Q: A phenylalanine stands out on a strand of this site, amid many acidic side chains. The target is an alkylphosphonate utilization protein, and the binder is a nanobody.

Target: MENLPDCPQCNCKYVYSDGSGLICPECNFEFQPSDVEEKVYKDSNGNILVDGDTVIITQNLKVKGASSSLKKGTKVKNIRLVEPEDGVHDISCKIPGFGAMMLKTSIVKKA

Starting nanobody: QVQLQESGGGLVQPGGSLRLSCAASGFTLSGKLMSWVRQAPGEGREWVSVIIGPEDRTYYVDSVKGRFTIARDNVKNTLYLLMDSLKSDDTAVYYCAKLLYVGRRILKYYWGQGTQVTVSS

In silico complex, binder last:
């Protein structure tokens, strides 16, 4: 209920339910949760990932241009799920010591 | 791979009509939320019309209500915008669009190259 989709018409973040459907207060667009097409992202264990999640790196990773590897067990907070140009790295994040990075959902698990 | 290809634009006089087409590949149009969006010179993109659900519920921005009709042919996998009583303010590049969400957030818009509609005397 509190995670209702943003308005597909005007992108308003304040969509609410009236008990029978969803309503945008800005443009009065009416729709159903089933009317939006979602992409579901899953971690290495099959758990659903969402924006803002904390994940744990499941293996050591070499980072191009970095002097050290990203270690298994590192917590990565506040992830953002993306549709990447390379079709593979679907997590955008920031990691202390490494800066902005892209990760695969297959090498993380939900914390 | 989702692909959208718009066509049917052109130069018309005020009061004229056009039918825009959007050929879809890589997914099935039926039941999906699809929209027409336009961009006038020097302006941002403005939504124009939405078609949604298996019942083809339709919505229009006020400036085009009664003049434009969104429709689709699920056999041809093609979206249409039938435009009547065209005005100079309708001059824009028209895109058909498909939206994809992650959770509550719009993840991505898919659009084609667009088709130019020019309404001038």
């Amino acid at each position: 209920m509190e995670n209702l989709p943003d308005c597909p018409q005007c992108n308003c973040k304040y969509v609410y339910s009236d008990g029978s459907g969803l309503i945008c207060p800005e443009c009065n667009f009416e729709f159903q949760p089933s009317d939006v097409e979602e992409k579901v992202y899953k971690d290495s264990n099959g758990n659903i990932l969402v924006d803002g999640d904390t994940v744990i790196i499941t293996q050591n990773l070499k980072v191009k241009g970095a002097s050290s590897s990203l270690k298994k067990g590192t917590k990565v907070k506040n992830i953002r799920l993306v549709e990447p140009e390379d079709g593979v790295h679907d997590i955008s994040c920031k990691i202390p010591g490494f800066g902005a990075m892209m990760l695969k959902t297959s090498i993380v698990k939900k914390a | 791979q989702v692909q959208l290809q718009e066509s049917g634009g052109g130069l018309v006089q005020p009061g004229g009509s056009l039918r825009l087409s959007c050929a879809a590949s890589g997914f099935t149009l039926s039941g999906k939320l699809m929209s027409w969006v336009r961009q006038a010179p020097g302006e941002g993109r403005e939504w124009v019309s939405v078609i949604i659900g298996p019942e083809d519920r339709t919505y229009y921005v006020d400036s085009v209500k009664g003049r434009f009709t969104i429709a689709r042919d699920n056999v041809k996998n093609t979206l249409y915008l039938l435009m009547d009583s065209l005005k100079s303010d309708d001059t824009a590049v028209y895109y058909c669009a498909k939206l994809l969400y992650v959770g509550r957030r719009i993840l991505k818009y898919y659009w084609g190259q667009g088709t130019q509609v020019t309404v001038s005397s």

How do they meet?

A: Structures and outcomes here are all computed, with nothing measured in a lab. Numbering runs sequentially along each chain, without an antibody scheme. The binder's CDR2 loop covers that phenylalanine, target Phe29, while CDR3 pairs with the target strand from Glu37 to Lys39 and reaches the surrounding loops. Each trial makes substitutions in the incumbent, the best nanobody so far.

Q: What does the first trial, Lys108→His, do?

A: Predicted binding is much weaker. The CDR3 lysine rests against target Glu83, and with histidine the binder has no reliable placement. A long, positive side chain may suit that acidic neighbour better than a mostly neutral ring.

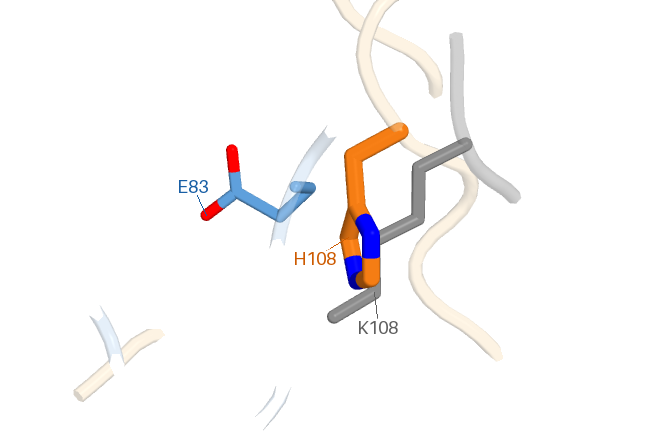
Lys108→His overlaid on the earlier pose near target Glu83, with the old side chain gray, the new one orange and target residues blue. Throughout, dashed lines are the polar contacts of just the one model drawn; some don't hold up in repeat predictions, and the text doesn't count them.

Q: And Ile52→Ala/Leu99→Met/Leu100→Val?

A: It ranks better and becomes the incumbent. Binder Ala52 keeps target Asp35 but gives up Phe29, Met99 still meets target Pro8, and Val100 retains target Glu37 and Lys39 while losing Glu38. Binder Leu33 also gains contact with target Asp35. Smaller side chains may let the loops settle, but no substitution can be credited alone.

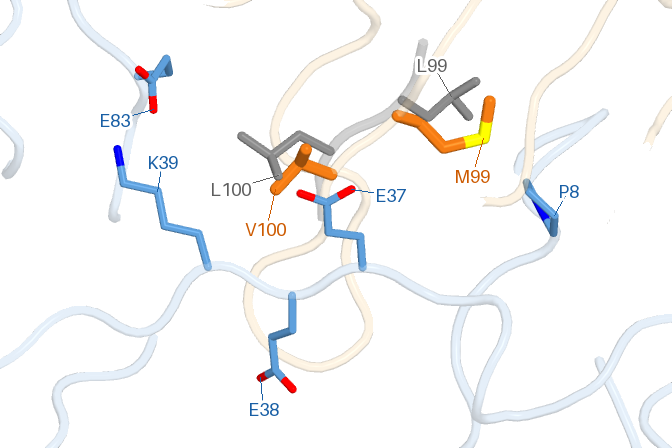
Leu99→Met/Leu100→Val with target Pro8, Glu37, Glu38 and Lys39.

Q: How does Lys32→Thr/Lys98→Asn/Arg105→His fare?

A: It scores far below the incumbent. Binder Lys32 touches target Glu37, Lys98 forms a salt bridge with that same glutamate, and Arg105 forms one with target Asp51. The variant's position is uncertain, plausibly because so much positive charge is withdrawn from an acidic surface.

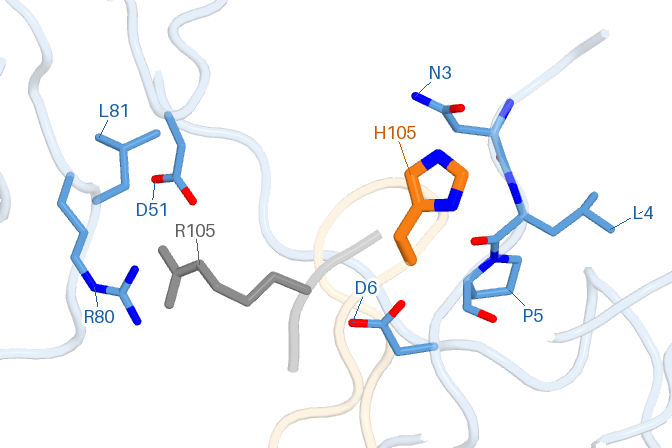
Arg105→His overlaid on the earlier pose, with target Asp51, Arg80 and Leu81.

Q: What about Lys32→His alone?

A: That brings a large predicted loss. The CDR1 lysine lies against target Glu37, whereas the histidine variant finds no convincing fit. Lysine's reach or charge may matter even without a salt bridge.

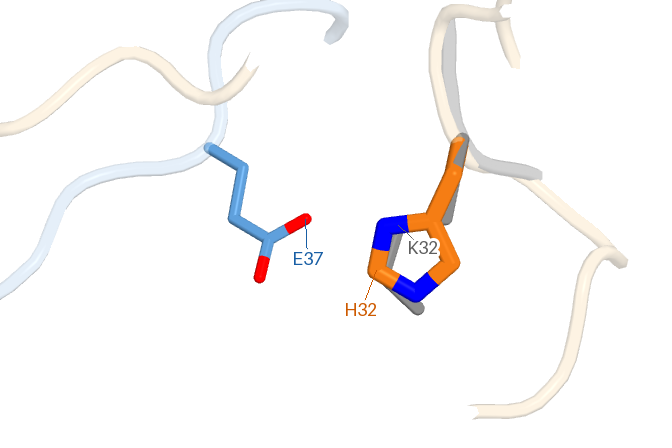
Lys32→His on the earlier pose beside target Glu37.

Q: What happens with Arg57→Leu?

A: It is predicted to destabilize the complex greatly. This CDR2 arginine makes a salt bridge with target Asp35. Leucine cannot pair with a carboxylate, which may be why no dependable arrangement emerges.

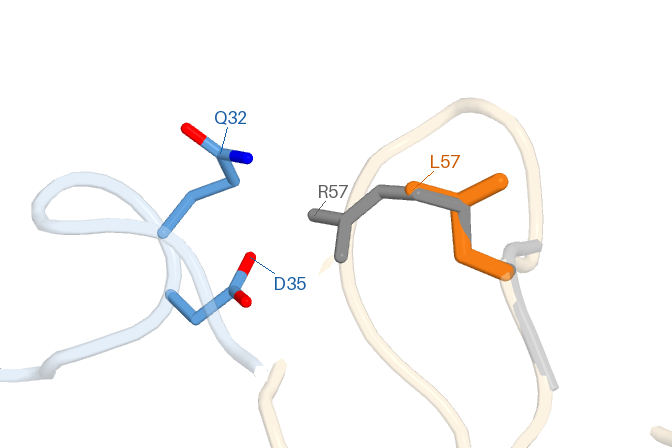
Arg57→Leu on the earlier pose near target Gln32 and Asp35.

Q: And Tyr101→His?

A: It ranks far worse. Binder Tyr101 lies against target Pro5 and Val36, hydrogen-bonds to the backbone of target Asp6, and pairs its main chain with target Glu37 and Lys39. The variant's contacts are unreliable. Histidine has the same main chain, so the likely cost is tyrosine's larger ring and hydroxyl.

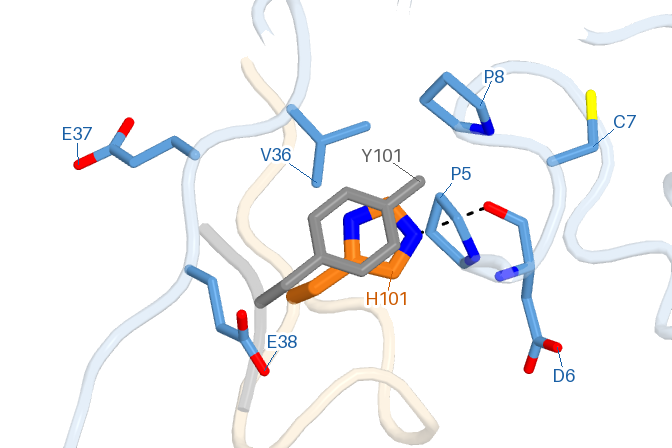
Tyr101→His among target Pro5, Asp6, Val36 and Glu37.

Q: What does Val50→Pro do?

A: Predicted binding is stronger, and the proline is carried forward with the earlier substitutions at 52, 99 and 100. Valine touches target Phe29; proline keeps that contact and adds target Gln9. Its compact ring may fit better between the two.

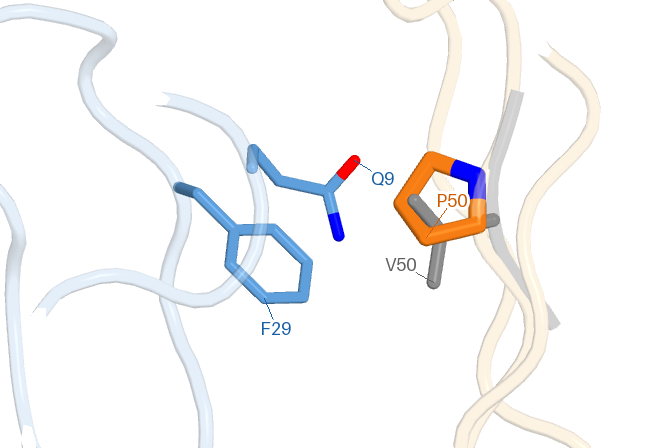
Val50→Pro with target Gln9 and Phe29.

Q: How about Tyr59→Arg/Ile106→Leu/Tyr110→Phe?

A: This trial scores far below the new incumbent. Binder Tyr59 covers target Phe29 and Glu30 and hydrogen-bonds to the latter's backbone. Binder Ile106 meets target Asn11, while Tyr110 only grazes target Glu83. The variant cannot be placed with confidence; losing Tyr59 is a plausible cause, though it is not isolated.

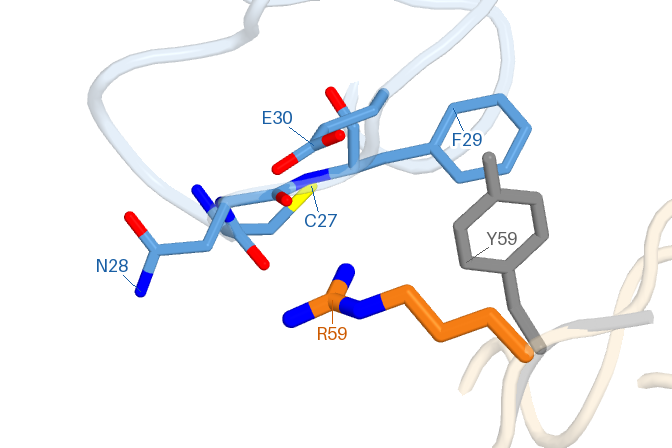
Tyr59→Arg overlaid on the earlier pose by target Phe29 and Glu30.

Q: What comes of Leu33→Phe/Lys98→Gln/Lys108→Asn?

A: A large predicted loss. The binder shifts, and its Phe33 adds target Phe29 and Val36 to leucine's contacts with Pro8 and Asp35. However, Gln98 loses the salt bridge to target Glu37, Asn108 leaves target Glu83, and binder Pro50 and Tyr101 part from target Gln9 and Pro5, respectively. The added packing apparently cannot repay those losses.

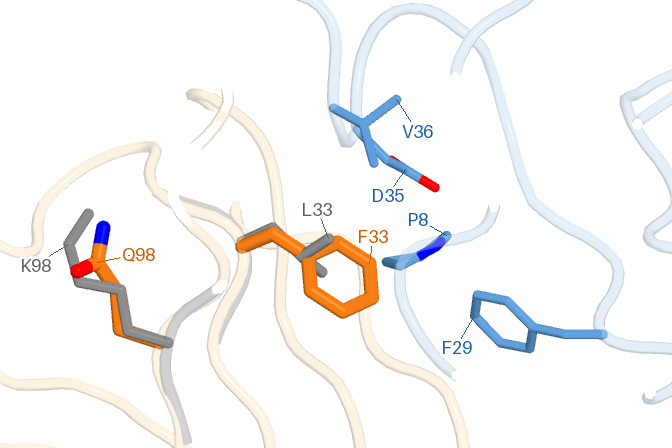
Leu33→Phe/Lys98→Gln with target Pro8, Phe29, Asp35 and Val36, the old binder overlaid on the new pose.

Q: And Val100→His/Tyr101→Met/Arg104→His?

A: Predicted binding is far weaker. In the incumbent, Val100 touches target Lys39 and Tyr101 lies along the target strand. Binder Arg104 holds target Asp6 by a salt bridge and a main-chain hydrogen bond, and also bonds to the backbones of target Glu2 and Lys13. With all three replaced, no trustworthy pose remains to show which matters most.

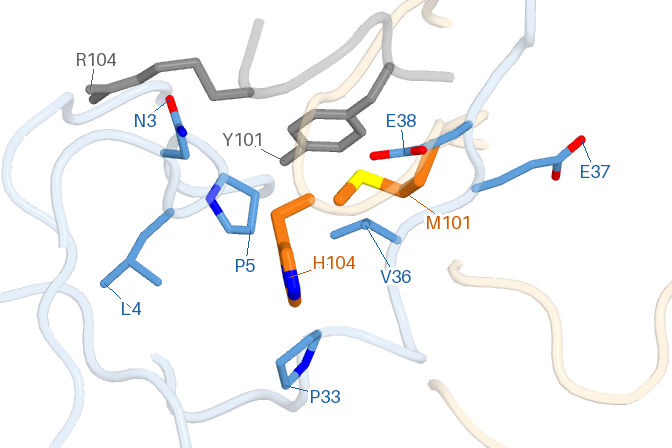
Tyr101→Met/Arg104→His on the earlier pose near target Pro5, Val36 and Glu38.

Q: What about Pro50→Val/Tyr101→Leu/Arg104→Gly?

A: It ranks far below the incumbent, with no clear binding geometry. It undoes the proline that reaches target Gln9 and removes two CDR3 side chains that engage target Asp6. Each change could contribute.

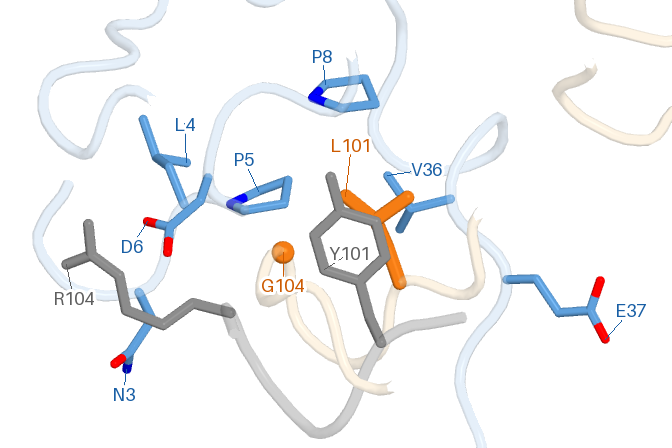
Tyr101→Leu/Arg104→Gly on the earlier pose with target Pro5, Asp6 and Val36.

Q: How does Gly53→Arg/Val102→Asn/Leu107→Tyr do?

A: It is predicted to destabilize the complex severely. Binder Gly53 skims target Asp35, Val102 sits against target Tyr41 and Leu81, and Leu107 against target Lys39, Tyr41, Val82 and Glu83. The new contacts are unresolved, but added polarity or bulk may spoil this partly hydrophobic patch.

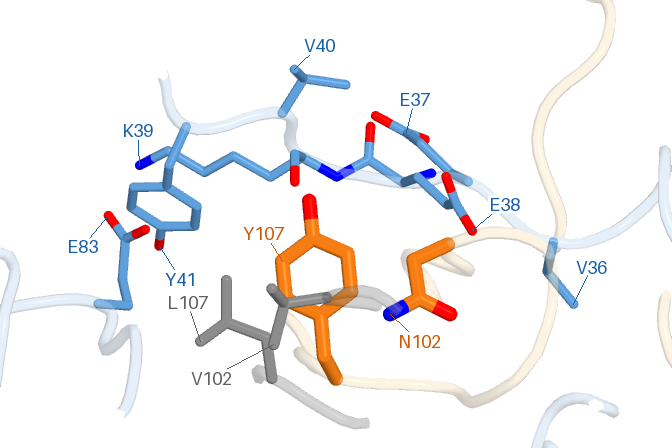
Val102→Asn/Leu107→Tyr on the earlier pose near target Lys39, Tyr41 and Glu83.

Q: And Lys32→Arg/Arg104→His/Arg105→Ser?

A: The predicted loss is large. Binder Arg32 gains a salt bridge to target Glu37, and Tyr110 a hydrogen bond to target Glu83. Yet the bridges to target Asp6 and Asp51 vanish, leaving His104 just brushing target Pro5 and Ser105 just brushing target Asp6. The CDR3 arginines together seem worth more than the new bonds.

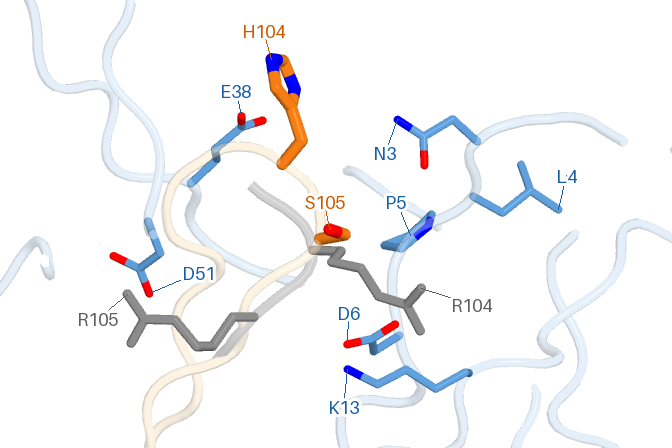
Arg104→His/Arg105→Ser with target Pro5, Asp6, Lys13 and Asp51.

Q: What does Ala52→Thr do?

A: It scores far lower. Alanine sits against target Asp35, and the threonine variant has no assured placement. A branched side chain might fit poorly, but the starting design accommodates the larger isoleucine, so the contacts do not explain a drop this size.

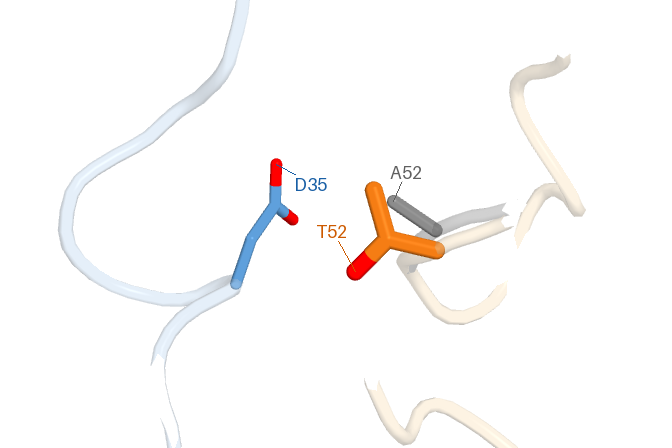
Ala52→Thr overlaid on the earlier pose beside target Asp35.

Q: How about Gly53→Asp/Arg57→Asn/Tyr59→Ala?

A: Predicted binding is much weaker, and the pose is in doubt. The trial removes the arginine that pairs with target Asp35 and the ring that covers target Phe29 and Glu30. Binder Asp53 may also repel target Asp35, though these effects cannot be separated.

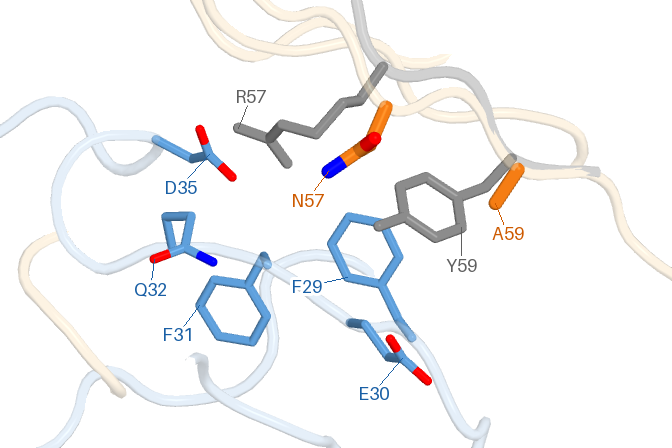
Arg57→Asn/Tyr59→Ala on the earlier pose with target Phe29, Glu30 and Asp35.

Q: And Val100→Asp?

A: It ranks much worse. Valine contacts target Lys39, but aspartate yields no credible complex despite the opposite charge. Target Glu37 and Glu38 lie just along the strand, so repulsion or the cost of burying a carboxylate may dominate.

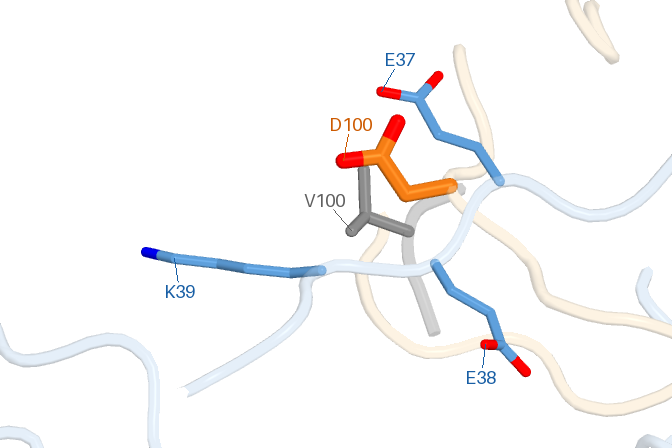
Val100→Asp on the earlier pose near target Glu37, Glu38 and Lys39.

Q: What happens with Pro50→Ser/Arg104→Leu/Tyr110→Phe?

A: It brings a steep predicted loss, with no reliable pose. Leucine cannot reproduce arginine's salt bridge to target Asp6, and serine offers less nonpolar surface to target Gln9 and Phe29. Either may matter more than binder Tyr110's faint contact with target Glu83.

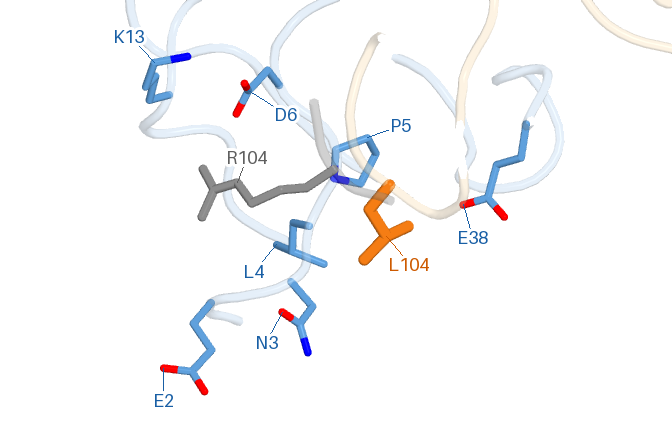
Arg104→Leu on the earlier pose with target Glu2, Asp6 and Lys13.

Q: And Arg104→Gly by itself?

A: It scores far below the incumbent. Glycine keeps the main-chain bond to target Asp6, and its backbone gains one to target Glu38. The salt bridge and the bonds to target Glu2 and Lys13 disappear, and binder Tyr59 loses its packing against target Glu30. Backbone pairing apparently cannot replace the arginine side chain.

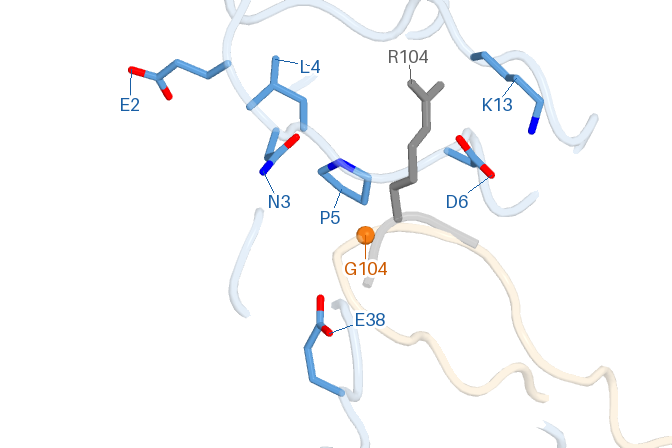
Arg104→Gly with target Glu2, Asp6, Lys13 and Glu38.

Q: Which design is best overall?

A: The one carrying Val50→Pro/Ile52→Ala/Leu99→Met/Leu100→Val. It ranks far better than the start, although its interface is predicted with only moderate confidence.

Final nanobody: QVQLQESGGGLVQPGGSLRLSCAASGFTLSGKLMSWVRQAPGEGREWVSPIAGPEDRTYYVDSVKGRFTIARDNVKNTLYLLMDSLKSDDTAVYYCAKMVYVGRRILKYYWGQGTQVTVSS

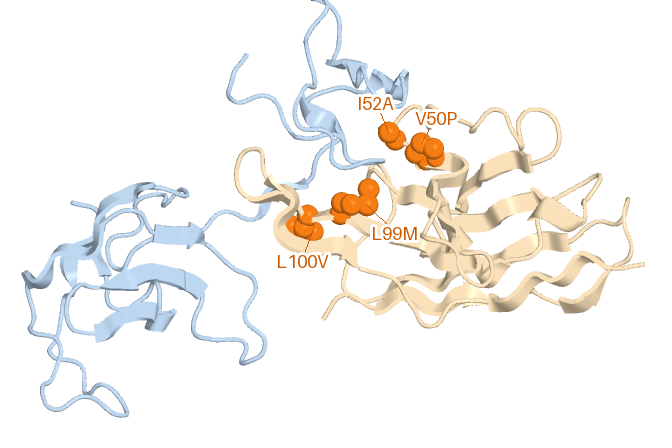
The whole final complex, with the target pale blue, the binder pale orange and side chains that differ from the start as orange spheres.

Q: What does this target want from a binder?

A: The predictions favor long, positive side chains facing its acids. Single substitutions support binder Arg104 at target Asp6, Arg57 at target Asp35, Lys32 at target Glu37 and Lys108 at target Glu83. Binder Lys98 and Arg105 also form salt bridges, but change only in combinations.

For packing, the predictions favor binder Tyr101 along the target strand and Pro50 against target Gln9 and Phe29. Grouped substitutions suggest keeping the binder's aromatic Tyr59 and aliphatic Val102 and Leu107, along with the set of Ala52, Met99 and Val100.

On the binder, they argue against threonine at 52, aspartate at 100, histidine at 101, and trading the interface lysines and arginines for shorter, neutral residues, even when new contacts appear elsewhere.